Fitting a minibinder to a YbjN domain

How can a small helical protein hold on to a surface crowded with charged and polar side chains? Such groups are comfortable in water, and a binder has to compensate for the water it displaces. That is the problem at this site, which spans strands, helices and loops of a YbjN domain-containing protein from a Myxococcales bacterium.

Target sequence: MNILSLAAQAASMKGWPSQQQPSGELRVEVVTVPGRTQLVTISMAYDGDREPAAFIWSKAAEVNAKNDPWGLLRLNMQLTYGRVAVKGNDVIVLHAMLDRSSDITEVTKALYWVAKAADDLERDTYGAYADVL

Starting binder, 67 residues: SVIKEELKELKRIKHRRLLKASDSEEFDKIYAEMDKLKRILRELESGSSTASEAELRAIIARYEADV

Backbone model:
């Protein structure tokens, strides 16, 4: 069972809506706290040894002059699952997992903590009103 | 309040559209609209001008009309 299947199973077990895309990506609406959700995307790729790996990621904010890059780097030391990165004009939280060695517990944790970190960073960046978005 | 309820509904619509968007251009467009909305919300929290609130309401109306 590959990571996309494990992620869909994890979402089903947690009651998190999910949708597989024609591109092959899986999108999951993770419940971070009661009344709050965060969209997480799982994309398949290959690592440096050409083994299948998943990138589990969520957008937290847009890149702008008010970001604190050193603060974001320090945040990375607090994260077990996920790391803050920049993808184009987006600040994201990204976690990579090897397909063949993953299990549903680890996938479930990655989905949740990537979502939680991105959601928290969004709140820190945009304030209380962004909380509803 | 009225704005808070409108934002809750917009959040639901956004998540539904993002979850189901099958075109990467549509996905990116939805997020770009959300970025603009978030910037306006940030300005409102900081006590910024009423122009930001008017922009927010116009964006919400457009977004709701797209549903």
């Amino acid at each position: 069972m590959n990571i996309l299947s494990l992620a869909a199973q994890a979402a089903s077990m947690k009651g998190w809506p999910s949708q597989q895309q024609p591109s092959g990506e899986l999108r999951v609406e993770v419940v971070t706290v009661p009344g709050r959700t965060q969209l997480v995307t799982i994309s398949m790729a290959y690592d440096g040894d050409r083994e299948p790996a998943a990138f589990i990621w969520s957008k937290a904010a847009e890149v702008n002059a008010k970001n604190d890059p050193w603060g974001l780097l320090r945040l990375n030391m607090q994260l077990t699952y996920g790391r803050v990165a920049v993808k184009g004009n987006d600040v994201i939280v990204l976690h990579a997992m090897l397909d063949r060695s993953s299990d549903i517990t680890e996938v479930t944790k990655a989905l949740y903590w990537v979502a939680k970190a991105a959601d928290d960073l969004e709140r820190d960046t945009y304030g209380a009103y962004a909380d509803v978005l | 309040s009225v704005i808070k309820e409108e934002l809750k509904e917009l959040k639901r619509i956004k998540h539904r559209r993002l979850l189901k968007a099958s075109d990467s251009e549509e996905f990116d467009k939805i997020y770009a609209e959300m970025d603009k909305l978030k910037r306006i919300l940030r300005e409102l929290e900081s006590g910024s001008s009423t122009a930001s609130e008017a922009e927010l309401r116009a964006i919400i109306a457009r977004y709701e009309a797209d549903v």

Nothing here is measured in a lab: structures and outcomes all come from computer prediction. Each candidate makes replacements in the baseline, the best binder so far, and is compared with it.

1. What do Leu7 to Tyr, Lys20 to Tyr and Asp35 to Gln do? The starting binder has no reliable placement on the target, so the old residues have no known partners. Result: computed binding goes down. This candidate cannot be placed either, leaving no contacts to explain why.

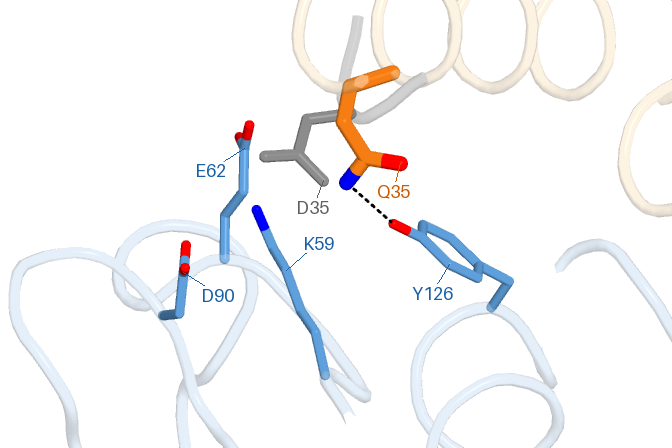
Asp35 to Gln with target Lys59, Glu62 and Tyr126, showing the old side chain in gray, the new in orange and the target's residues in blue. Here and below, any dashes link polar atoms that lie close in one sampled model; the text goes by what most predictions agree on, which may be fewer bonds.

2. What about His15 to Met, Ala21 to Glu, Glu43 to Gln and Ser48 to Thr, again from the unplaced start? Result: this is expected to be a much stronger binder, and it becomes the baseline. Met15, in the first helix, rests against target Glu29 and Leu39. The loop residue Glu21 makes a backbone hydrogen bond to target Arg27, Gln43 grazes target Asp131 and Leu133, and Thr48 has no steady partner. Methionine's flexible, nonpolar chain may suit the strands, but no replacement can be credited alone.

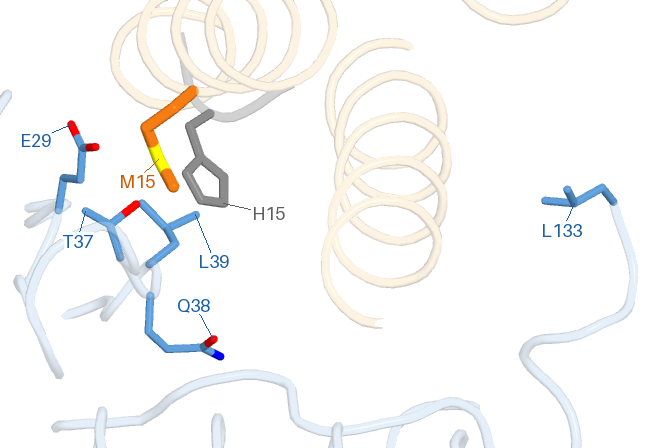
His15 to Met with target Glu29, Thr37, Gln38 and Leu39.

3. How do Leu19 to Glu and Ile59 to Tyr fare? Leu19, in the first helix, lies against target Pro17, Arg27 and Val28, with a backbone hydrogen bond to Gln21. Ile59, in the third helix, has no lasting target contact. Result: the pair is expected to hurt badly. Reliable docking is lost, perhaps because a charge enters a largely nonpolar contact, though Tyr59 may contribute.

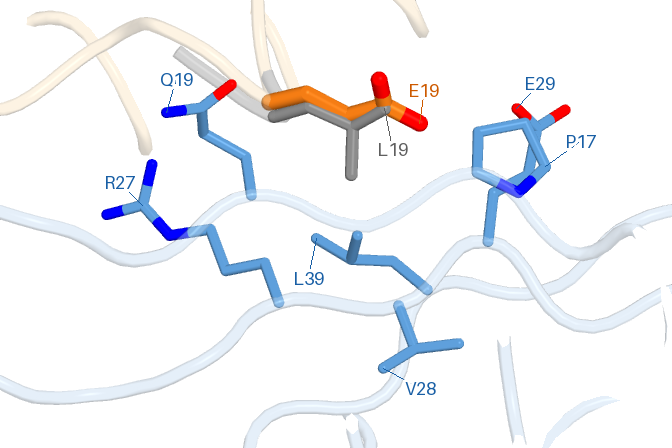
Leu19 to Glu, overlaid on the earlier pose, with target Pro17, Arg27 and Val28.

4. What does Leu19 to Val do at that same spot beside target Pro17, Arg27 and Val28? Result: computed binding goes up, and Val19 enters the baseline. The shorter side chain meets target Ser18 and Gln19 instead, and the backbone bond survives. Binder Lys38 loses a salt bridge to target Glu122. These contacts do not explain the gain.

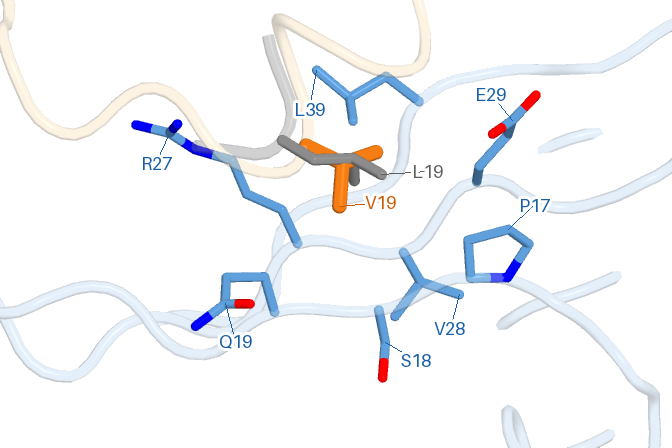
Leu19 to Val with target Pro17, Ser18, Gln19, Arg27 and Val28.

5. What happens with Tyr31 to Ser, in the second helix, where the ring leans on target Leu39 and Lys59? Result: predicted binding is about unchanged, and the baseline stays. Serine only brushes target Lys59, which suggests the ring is dispensable here.

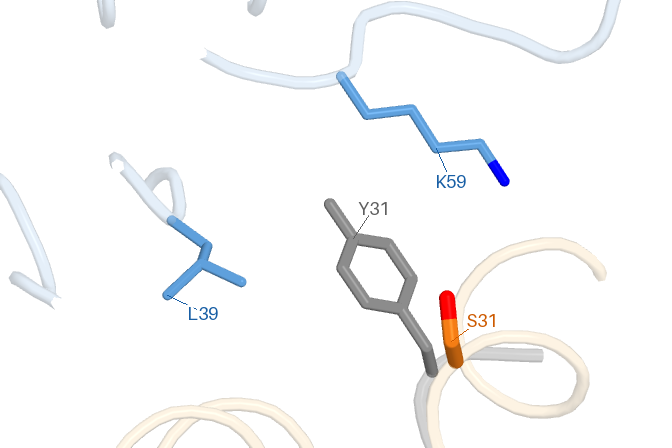
Tyr31 to Ser with target Leu39 and Lys59.

6. How does the site take Val19 to Trp, Phe27 to Trp and Arg42 to Tyr? Val19 touches target Ser18 and Gln19, and Phe27 touches target Arg27 and Leu39. Arg42 bridges to target Asp119 and Glu122, lying against Arg123 and near the like charge of Arg36. Result: the set is computed to be very unfavorable. No dependable pose remains. The tryptophans may be too bulky, but the effects cannot be separated.

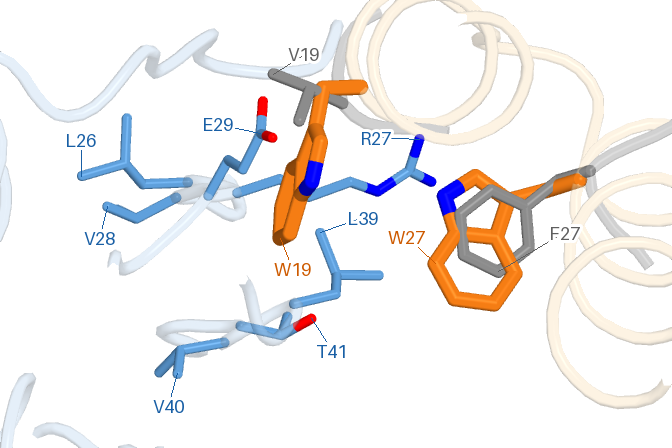
Val19 to Trp and Phe27 to Trp, overlaid on the earlier pose, with target Arg27, Val28 and Leu39.

7. What follows from Lys8 to Arg with Val19 to Leu? Lys8, in the first helix, has no regular target partner, while Val19 meets target Ser18 and Gln19. Result: computed binding holds roughly level, so neither is kept. Arg8 also finds no partner. Leu19 reaches target Pro17, Arg27, Val28 and Glu29, and binder Glu45 pairs with target Arg36, without a net benefit.

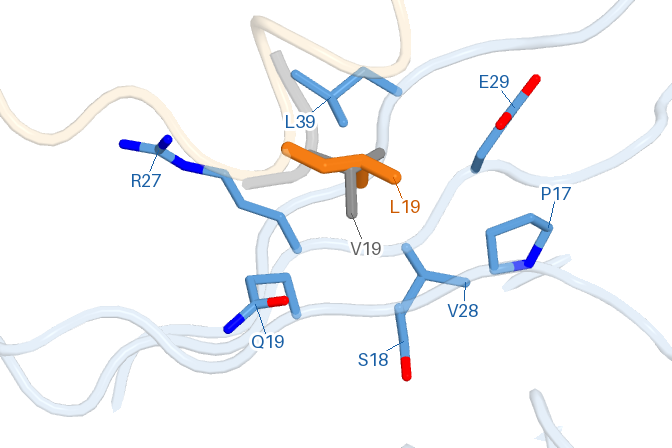
Val19 to Leu with target Pro17, Arg27, Val28 and Glu29.

8. And Lys11 to Ile with Val19 to Leu? Lys11, also in the first helix, makes no steady target contact, and Val19 again starts beside target Ser18 and Gln19. Result: the pair is expected to help, and both join the baseline. Leu19 regains target Pro17, Arg27 and Val28. Binder Arg39 gains a salt bridge to target Glu62, and binder Lys38 a hydrogen bond to the backbone of target Thr37. Only Ile11 distinguishes this design from candidate 2, so it earns the credit. Lacking a steady target contact, it may act by stabilizing the binder's fold.

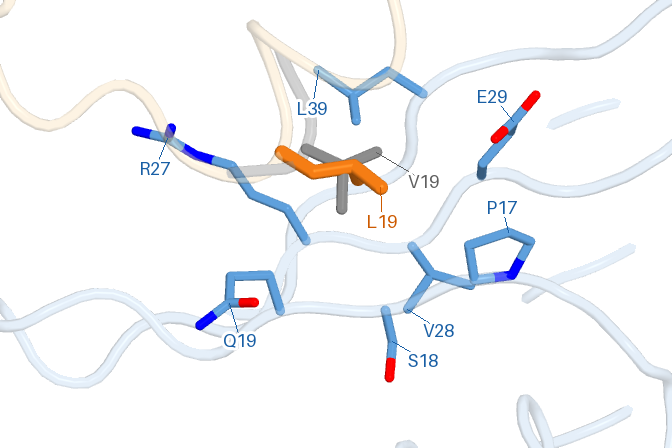
Val19 to Leu with target Pro17, Ser18, Arg27 and Val28.

9. What does Phe27 to Glu do in the second helix, where the ring sits against target Arg27 and Leu39? Result: computed binding goes down sharply. Glutamate forms a salt bridge with target Arg27, but both it and binder Tyr31 are now out of touch with target Leu39. An exposed ion pair is probably poor compensation for lost nonpolar packing.

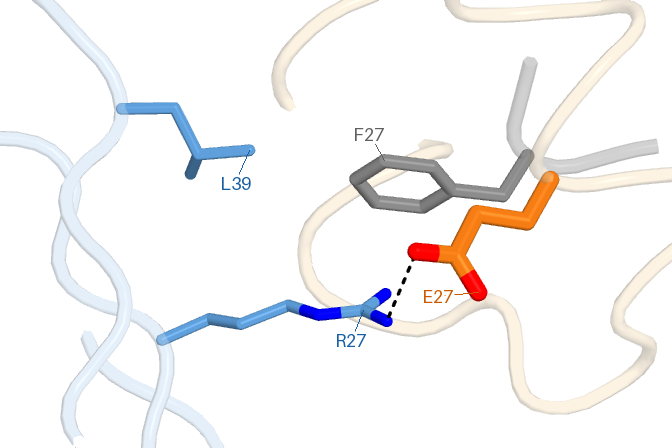
Phe27 to Glu with target Arg27 and Leu39.

10. How does Leu19 to Ile, a swap of isomers beside target Pro17, Arg27 and Val28, turn out? Result: this is expected to be a weaker binder. Isoleucine retains target Pro17 and Arg27 but trades Val28 for Ser18. Valine also branches near the backbone and also misses target Val28, yet is predicted to help in candidate 4, so neither feature alone explains the drop.

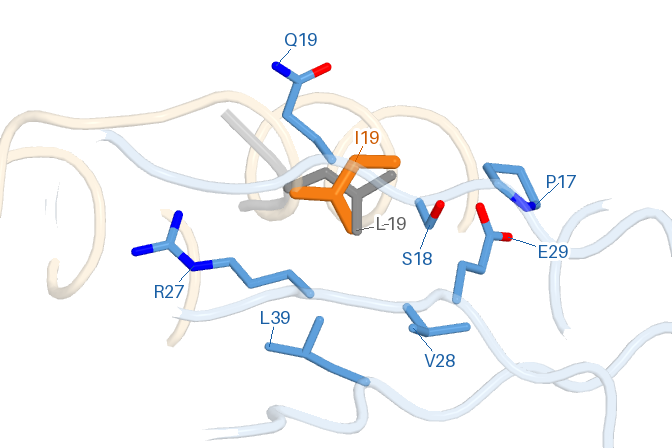
Leu19 to Ile with target Pro17, Ser18, Arg27 and Val28.

11. What of Lys36 to Met, Arg39 to Leu and Ile40 to Phe, all in the second helix? Lys36 skims target Val132 and Ile40 rests on it. Arg39 bridges to target Glu62 and Glu122 and lies against Tyr126. Result: the trio is computed to be unfavorable. Met36 and Phe40 have no steady partners, and the new leucine keeps only target Tyr126. Losing a positive charge between acidic residues is one plausible cause.

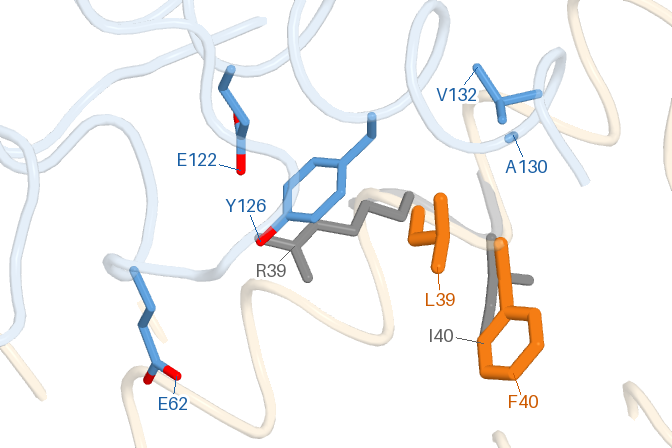
Arg39 to Leu and Ile40 to Phe with target Glu62, Glu122, Tyr126 and Val132.

12. What comes of Leu18 to Arg in the first helix? Leu18 touches target Leu39 and makes a backbone hydrogen bond to target Arg27. Result: it is expected to hurt a great deal. Arginine keeps both contacts and adds a salt bridge to target Glu29, but binder Met15 loses target Thr37, Gln38 and Leu39. The long, charged chain seems to disturb its neighbor's packing.

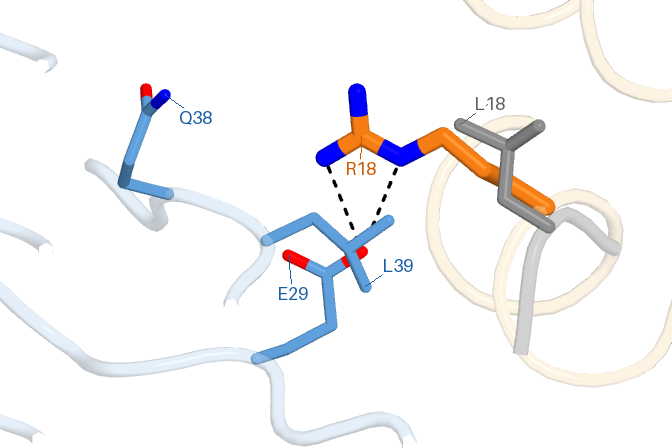
Leu18 to Arg with target Glu29, Gln38 and Leu39.

13. How do Glu21 to Lys and Lys38 to Leu play out? Glu21 has its backbone bond to target Arg27, while Lys38, in the second helix, hydrogen-bonds to the backbone of target Thr37. Result: computed binding goes down. Lys21 preserves the backbone bond, but Leu38 has no steady contact. The lost hydrogen bond, or the new positive charge near target Arg27, could be responsible.

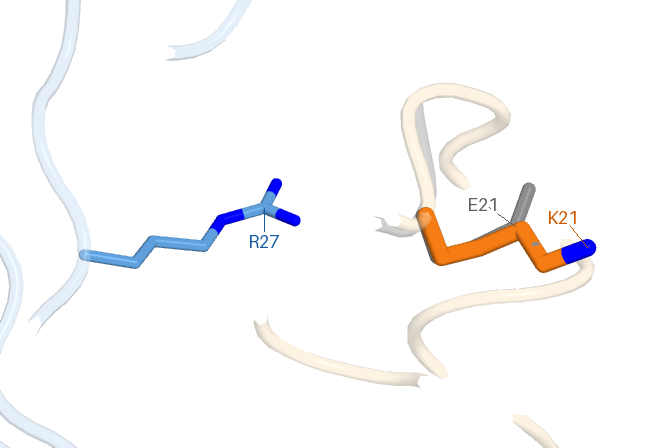
Glu21 to Lys with target Arg27.

14. What about Lys20 to Arg, where the first helix ends against target Gln19? Result: the replacement is computed to be about neutral and is not kept. Arginine makes only glancing contact with target Gln19, Gln21 and Arg27, so one long cation apparently serves as well as another.

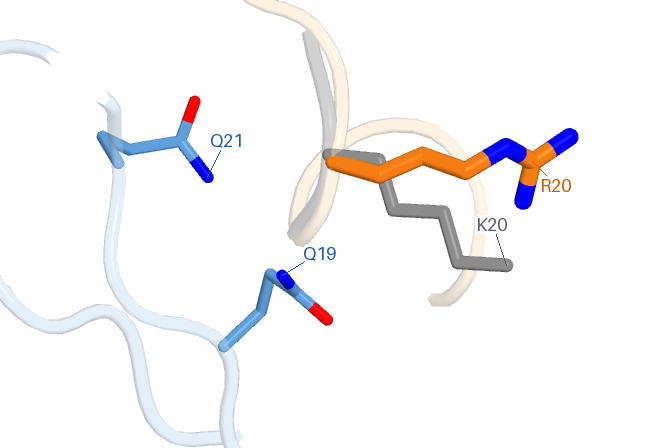
Lys20 to Arg with target Gln19 and Gln21.

15. What do Leu18 to Ile, Leu19 to Pro, Tyr31 to Ile and Arg42 to Phe do together? The leucines and Tyr31 cover target Pro17, Arg27, Val28, Leu39 and Lys59, while Arg42 pairs with target Glu122 and touches Arg123. Result: this is expected to be a far weaker binder. It has no trustworthy placement. Proline, which lacks a backbone NH and disrupts helices, is a suspect but is not tested alone.

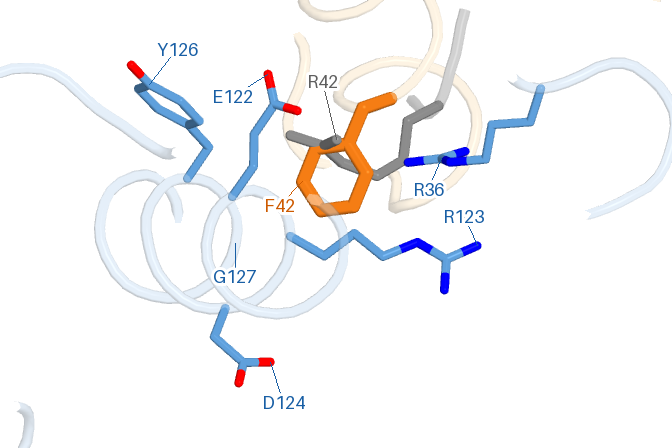
Arg42 to Phe with target Glu122, Arg123 and Tyr126.

16. How do Arg16 to Thr, Leu19 to Asp and Gln43 to Leu fare? Arg16 touches target Pro17 and bridges to Glu29, and Leu19 lies on target Pro17, Arg27 and Val28. Gln43 hydrogen-bonds to the backbone of target Ala128 and Ala130. Result: computed binding goes down steeply. The binder no longer docks convincingly. As in candidate 3, an acid at position 19 may be the cause, though the other replacements also remove polar partners.

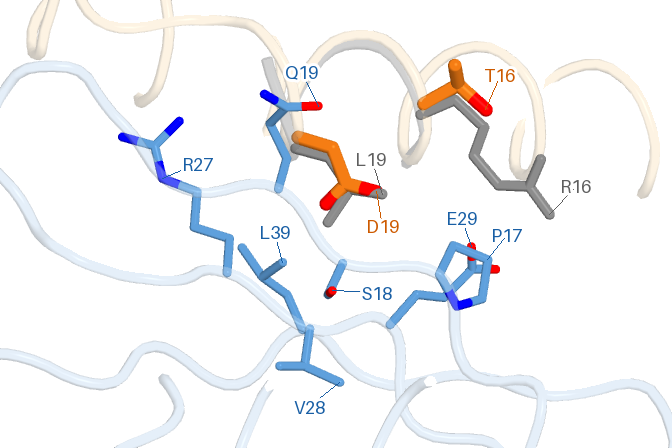
Leu19 to Asp and Arg16 to Thr, overlaid on the earlier pose, with target Pro17, Arg27, Val28 and Glu29.

17. What happens with Lys20 to Val, Lys36 to Gln and Arg42 to Tyr? Lys20 touches target Gln19, Lys36 skims target Val132, and Arg42 pairs with target Glu122 beside Arg123. Result: the set is computed to be favorable and becomes the baseline. Val20 keeps target Gln19, Gln36 grazes target Leu133, and Tyr42 lies against target Glu122, Arg123 and Tyr126. A ring may suit this helical face by adding surface and removing a positive charge near target Arg123. Credit is shared, however, and Tyr42 also appears in candidate 6, which does not dock.

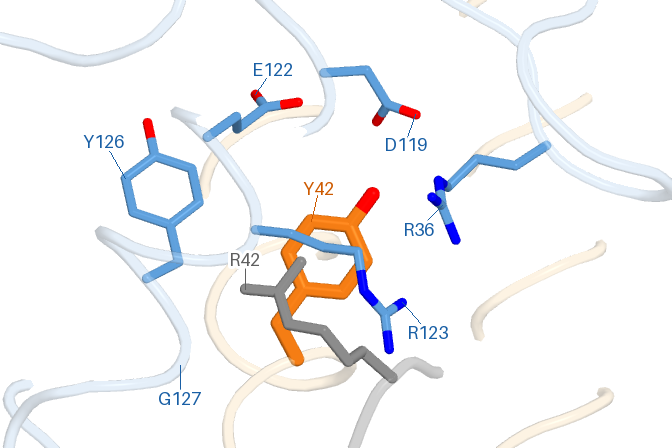
Arg42 to Tyr with target Glu122, Arg123 and Tyr126.

Candidate 17 is the best overall, with a confidently modelled interface and far stronger predicted binding than the start. It carries Ile11, Met15, Val20, Glu21, Gln36, Tyr42, Gln43 and Thr48.

Final binder: SVIKEELKELIRIKMRRLLVESDSEEFDKIYAEMDQLKRILYQLESGTSTASEAELRAIIARYEADV

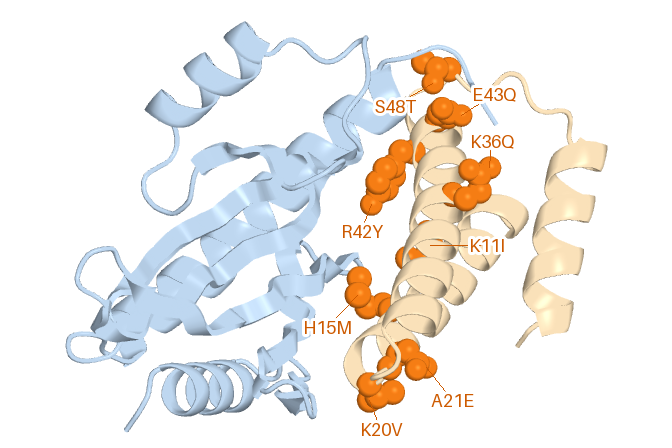
The final complex, with the target pale blue, the binder pale orange and side chains that differ from the start as orange spheres.

So what does this target want? Against its strands, the predictions favor nonpolar side chains: binder Met15, Leu18 and Phe27 around target Leu39, and leucine or valine at binder position 19. Binder Arg16 pairs with target Glu29, and backbone hydrogen bonds tie binder positions 18, 19 and 21 to target Arg27 and Gln21. Away from the interface, isoleucine is favored over lysine at position 11.

Along the second helix, the predictions favor keeping binder Lys38 and Arg39 positive, facing target Glu122 and Glu62, with Tyr42 against target Arg123 and Tyr126. That evidence comes from grouped replacements and is less certain. Binder positions 20 and 31 appear tolerant.

The predictions argue against trading nonpolar packing for a salt bridge at binder position 18 or 27, and against isoleucine at 19. Acids, proline and tryptophan at 19 also look risky, though each is seen only alongside other replacements.